Client: A tryptophan stands among the leucines at this site on an ATP-binding cassette domain-containing protein from Pseudomonadota. I have a 66-residue minibinder for it.

The target sequence: PVLREAALQLDAGAHVALRGASGAGKTTLLDERVVLIGQRPYLYAGSIADNIRLARPGASAALVEEAARRACVMEFAQALPRGLDTPLGSRGHGLSGGQAQRVALARLFLRDPGLILLDEPAAHLDAATQARVLDEVLAFAQGRTLLLATHADAVARRLPRQWMLEQGRLRELQPA

The starting binder: SPRNFFIGAFSPLINILRDKGDKEGLAKAEKMYNKLKKADEDDQEVAAEAFEALFKVAKEFLEKLQ

Consultant: All structures and outcomes here are computed predictions, not laboratory measurements. That tryptophan is the target's Trp163, which meets the binder's first helix. Each step mutates the binder and is compared with the parent sequence, the best design so far.

Client: What does Phe55 to Trp do?

Consultant: Predicted affinity is essentially unchanged, so the parent sequence stays. This third-helix residue rests against the target's Ala24, Leu36 and Leu117. The larger ring also reaches Leu118 and Asp119, with no evident benefit.

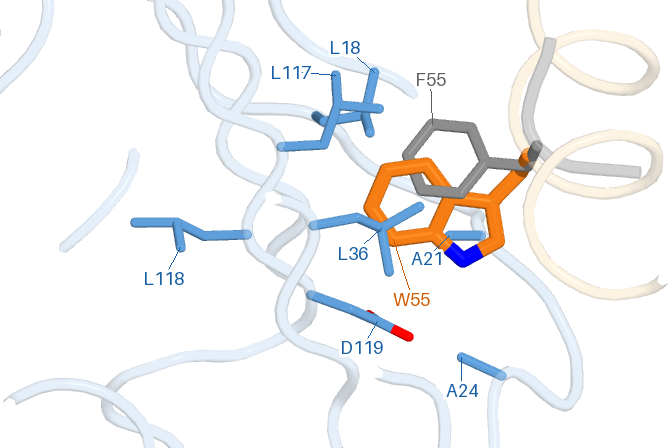
Phe55 to Trp near target Ala24, Leu36 and Leu117, with the old side chain gray, the new one orange and target residues blue. Dashes in these pictures mark polar contacts in a single prediction; the text follows the consensus of the predictions, so the two can differ.

Client: And Phe6 to Met, Lys37 to Asp and Glu45 to Gln?

Consultant: Predicted binding is weaker, and no reliable pose emerges. Phe6 had nestled against the target's Leu147, Trp163 and Leu170, Glu45 lay against Arg169, and Lys37 only grazed Gln9. Losing the aromatic ring or the charge beside that arginine could each hurt.

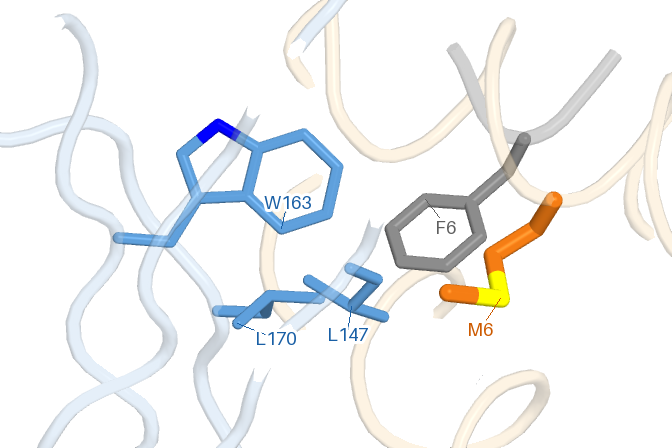
Phe6 to Met beside target Leu147, Trp163 and Leu170.

Client: What about Asn4 to Asp, Ala27 to Glu and Gln44 to Glu?

Consultant: The variant is level by the score and is not kept. Glu44, in the third helix, retains the backbone hydrogen bond to the target's Leu170 and adds a salt bridge with Arg169. Positions 4 and 27 have little or no target contact.

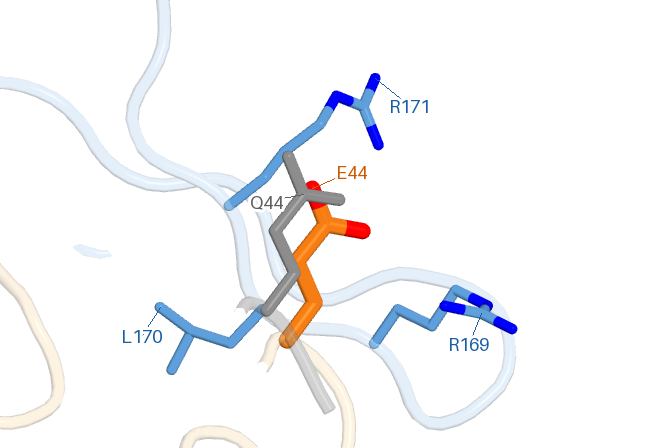
Gln44 to Glu alongside target Arg169, Leu170 and Arg171.

Client: Suppose we take Asn15 to Asp, Ile16 to Ala and Val57 to Ile?

Consultant: Predicted affinity rises, and this becomes the parent sequence. In the first helix, Asp15 settles against the target's Arg33, which Asn15 only brushed. Ala16 keeps Arg33 but gives up isoleucine's contacts with Asp31 and Val34, while the binder's Lys20 gains a salt bridge to Asp31. Position 57 stays off the target. An acid near arginine and less bulk may both help, but the credit is shared.

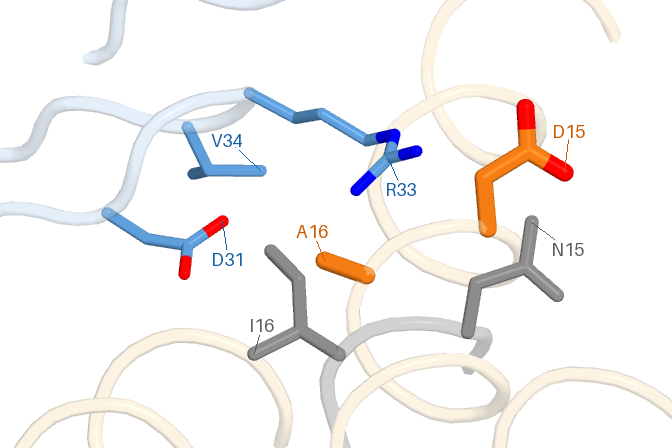
Ile16 to Ala and Asn15 to Asp near target Asp31, Arg33 and Val34.

Client: How does Gln44 to Glu fare alone?

Consultant: Predicted binding is about the same, so Gln44 remains. Glutamine already hydrogen-bonds to the target's Arg169 in this parent sequence, and the salt bridge probably just replaces one polar interaction with another. The backbone bond to Leu170 persists.

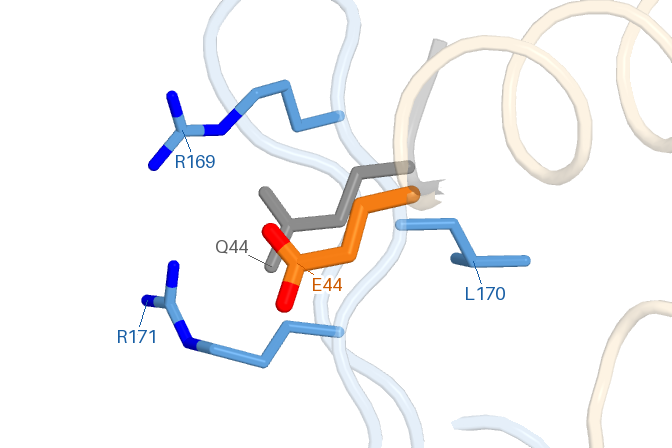
Gln44 to Glu with target Arg169, Leu170 and Arg171.

Client: What happens with Phe6 to Gln, Asp19 to Gln and Leu54 to His?

Consultant: Predicted affinity falls sharply, and the binder has no dependable placement. Phe6 lay on the target's Trp163 and Leu170, Asp19 formed a salt bridge with Arg33, and Leu54 skimmed Leu115, Leu117 and Leu147. Polar groups facing greasy surfaces and a lost charge pair are all plausible causes.

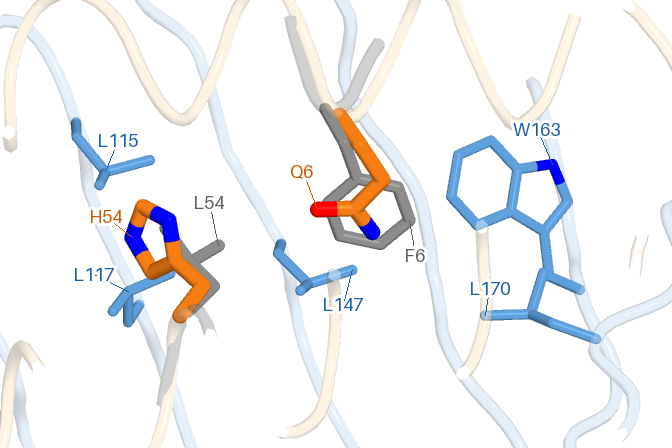
Phe6 to Gln and Leu54 to His, laid onto the parent pose near target Leu115, Leu117, Leu147, Trp163 and Leu170.

Client: And Asn4 to Leu, Asp15 to Gly, Ala48 to Ser and Phe61 to Arg?

Consultant: No real change in affinity is expected, and the parent sequence stands. Ser48 hydrogen-bonds to the backbone of the target's Gly168, where alanine simply packed. Gly15 loosens its hold on Arg33, Arg61 leaves Asp31, and Leu4 has no lasting contact. Gains and losses may cancel.

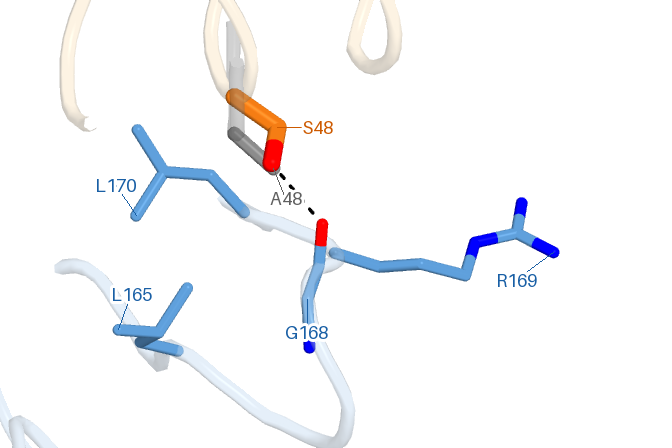
Ala48 to Ser near target Leu165, Gly168, Arg169 and Leu170.

Client: What of Asp19 to Trp, Ala48 to Trp, Leu54 to Ile and Ala58 to Tyr?

Consultant: These are expected to reduce affinity greatly, leaving the pose uncertain. Ala48 sat against the target's Gly168 and Arg169, and Ala58 just reached Leu117, so large rings may not fit. Asp19's charge pairing with Arg33 is also removed, and no single culprit can be named.

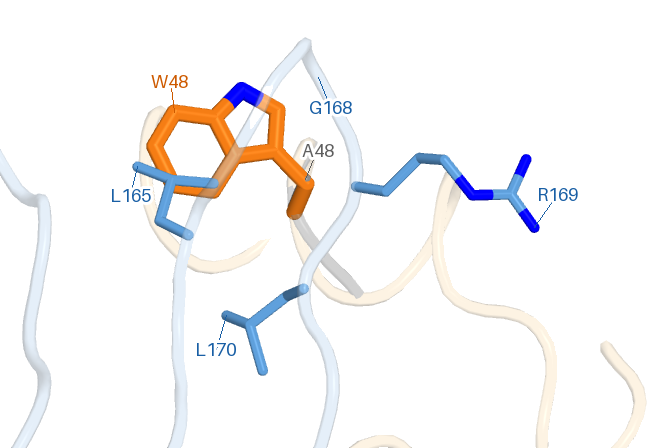
Ala48 to Trp, laid onto the parent pose by target Gly168 and Arg169.

Client: How about Asp15 to Glu, Leu54 to Glu and Lys59 to Arg?

Consultant: Predicted binding is far weaker, with no trustworthy pose. The mutations at 15 and 59 preserve charge, so I suspect Glu54, which would put an acid beside the target's Leu115, Leu117 and Leu147.

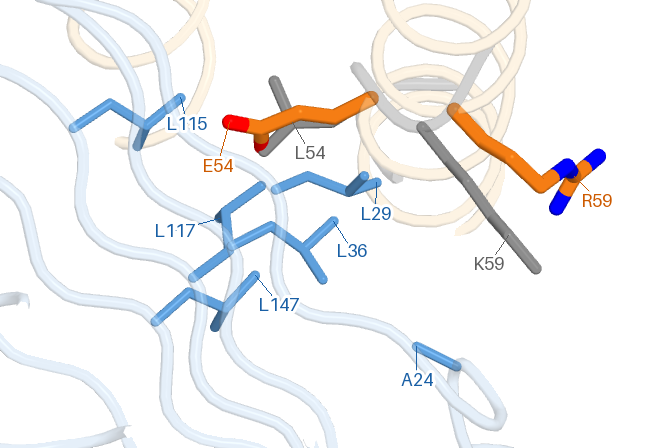
Lys59 to Arg and Leu54 to Glu, laid onto the parent pose near target Leu29, Leu36, Leu115 and Leu117.

Client: And Leu54 to Glu with Phe61 to Trp and Glu63 to Asn?

Consultant: That is far inferior by the score, again without a settled pose. Phe61 had touched the target's Asp31, and Glu63 its Leu29. Glu54 is common to both setbacks, which strengthens my suspicion without isolating it.

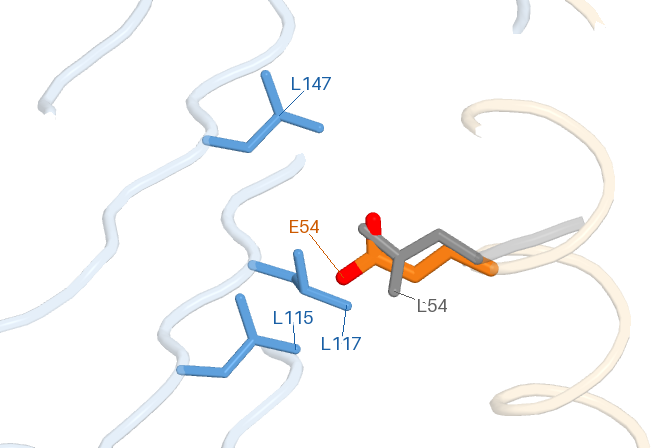
Leu54 to Glu, laid onto the parent pose facing target Leu115, Leu117 and Leu147.

Client: What do Phe5 to Gln, Ala16 to Ile and Leu54 to Phe give?

Consultant: Predicted affinity falls, so they are dropped. Phe5, in the first helix, spanned the target's Ala14, Val16, Thr145, Leu147 and Trp163, whereas glutamine holds only Trp163. Ile16 loses Arg33, although Phe54 packs against Leu115. The lost hydrophobic cover at position 5 seems the likeliest cost.

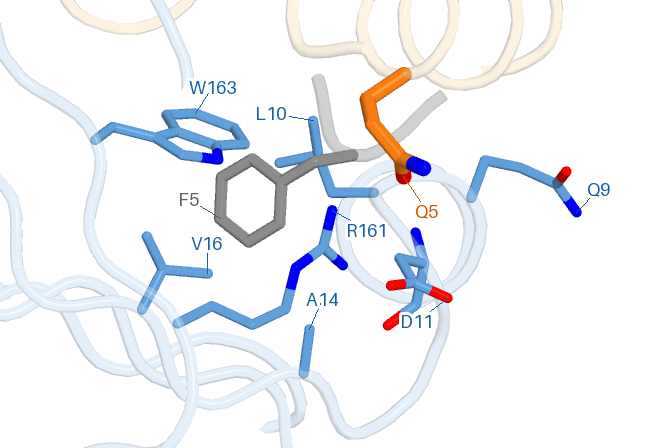
Phe5 to Gln near target Ala14, Val16 and Trp163.

Client: Suppose Phe6 to Val, Glu52 to Asp, Phe55 to Tyr and Leu62 to Val?

Consultant: They are expected to reduce affinity heavily, and no convincing pose is found. Valines may be too short to reach the target's Trp163 and Leu170 from position 6, or Leu29 from position 62. Tyr55 would bring a hydroxyl toward Leu117 and Leu147, while Glu52 only brushed Leu165. Their effects cannot be separated.

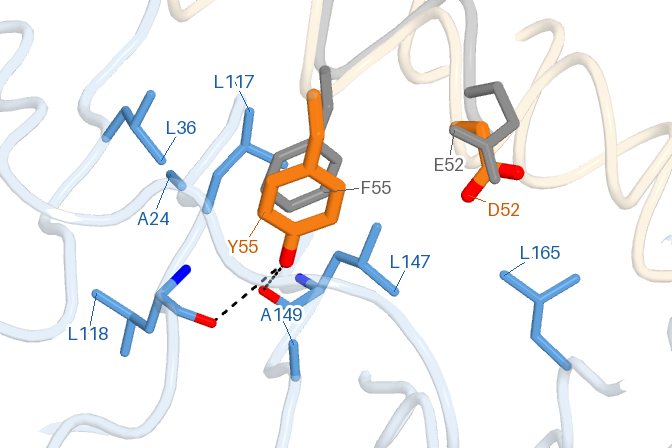
Phe55 to Tyr and Glu52 to Asp near target Leu117, Leu147 and Leu165.

Client: What about Tyr33 to Arg, Asp40 to Ser, Ala47 to Pro and Phe55 to Trp?

Consultant: Predicted binding is stronger, and all four enter the parent sequence. Trp55 keeps the target's Leu117 and Leu147 and adds Leu118 and Asp119. Binder positions 33 and 40 stay clear of the target, and Pro47, like alanine, merely grazes Leu170. Trp55 alone made no difference earlier, so the contacts leave the gain unexplained.

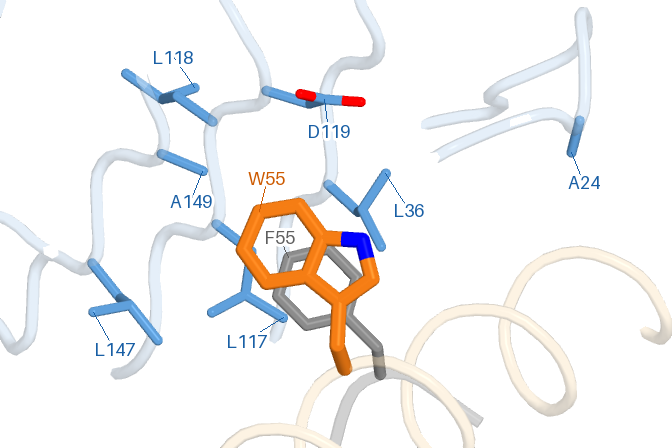
Phe55 to Trp among target Leu117, Leu118, Asp119 and Leu147.

Client: And Phe61 to Arg by itself?

Consultant: It is expected to enhance affinity, and it is kept. Phe61, in the third helix, lay against the target's Asp31, while arginine makes no stable target contact. Elsewhere, Phe6 gains Leu147 and Phe51 gains Ala21, while Trp55 loses Leu118, Asp119 and Leu147. Removing a greasy ring from beside an acid may help, though this mutation brought no net gain when combined with others.

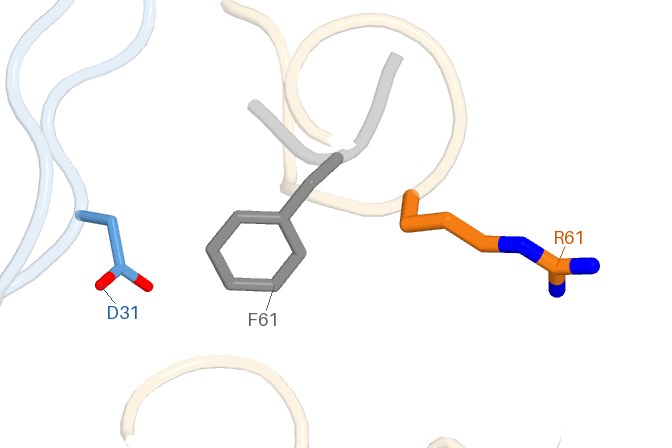
Phe61 to Arg near target Asp31.

Client: What does Pro2 to Tyr do?

Consultant: Predicted affinity falls steeply, and the pose becomes unreliable. Pro2, at the start of the first helix, tucks against the target's Trp163 and Leu170. This mutation stands alone, so the loss belongs to it. Tyrosine may be too bulky, or proline's rigidity may matter.

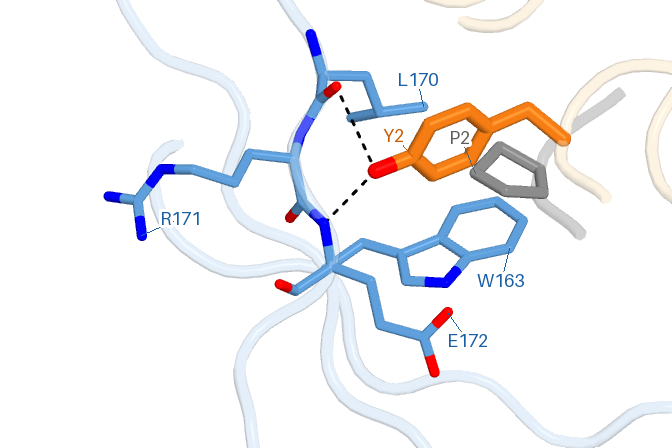
Pro2 to Tyr beside target Trp163 and Leu170.

Client: Which design comes out best?

Consultant: The parent sequence from the step with Phe61 to Arg alone. It also carries Asp15, Ala16, Arg33, Ser40, Pro47, Trp55 and Ile57. It is far superior to the start by the score, with a confidently predicted interface.

Its sequence: SPRNFFIGAFSPLIDALRDKGDKEGLAKAEKMRNKLKKASEDDQEVPAEAFEALWKIAKERLEKLQ

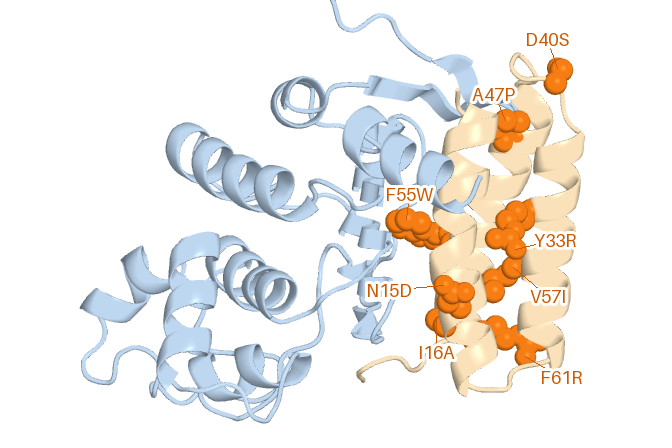
The final complex, with the target pale blue, the binder pale orange and side chains that differ from the start as orange spheres.

Client: So what does this target want from a binder?

Consultant: The predictions favor compact Pro2 and aromatic Phe5 and Phe6 around the target's Trp163, Leu147 and Leu170. Along the third helix, they favor hydrophobic Phe51, Leu54 and Phe or Trp at 55 over the patch containing Leu18, Leu115 and Leu117, with Leu62 beyond it against Leu29.

At the polar edges, the favored design sets Asp15 and Asp19, with a small Ala16, by the target's Arg33. Gln or Glu at 44 suits Arg169 while bonding to Leu170's backbone, and Glu45 pairs with Arg169 too. Position 48 is best kept small, and 61 does better as arginine than phenylalanine.

Avoid tyrosine at 2, loss of the rings at 5 and 6, polar or charged residues at 54, and bulk at 48 and 58. Only the first warning rests on an isolated mutation, and the rest are inferred from combinations.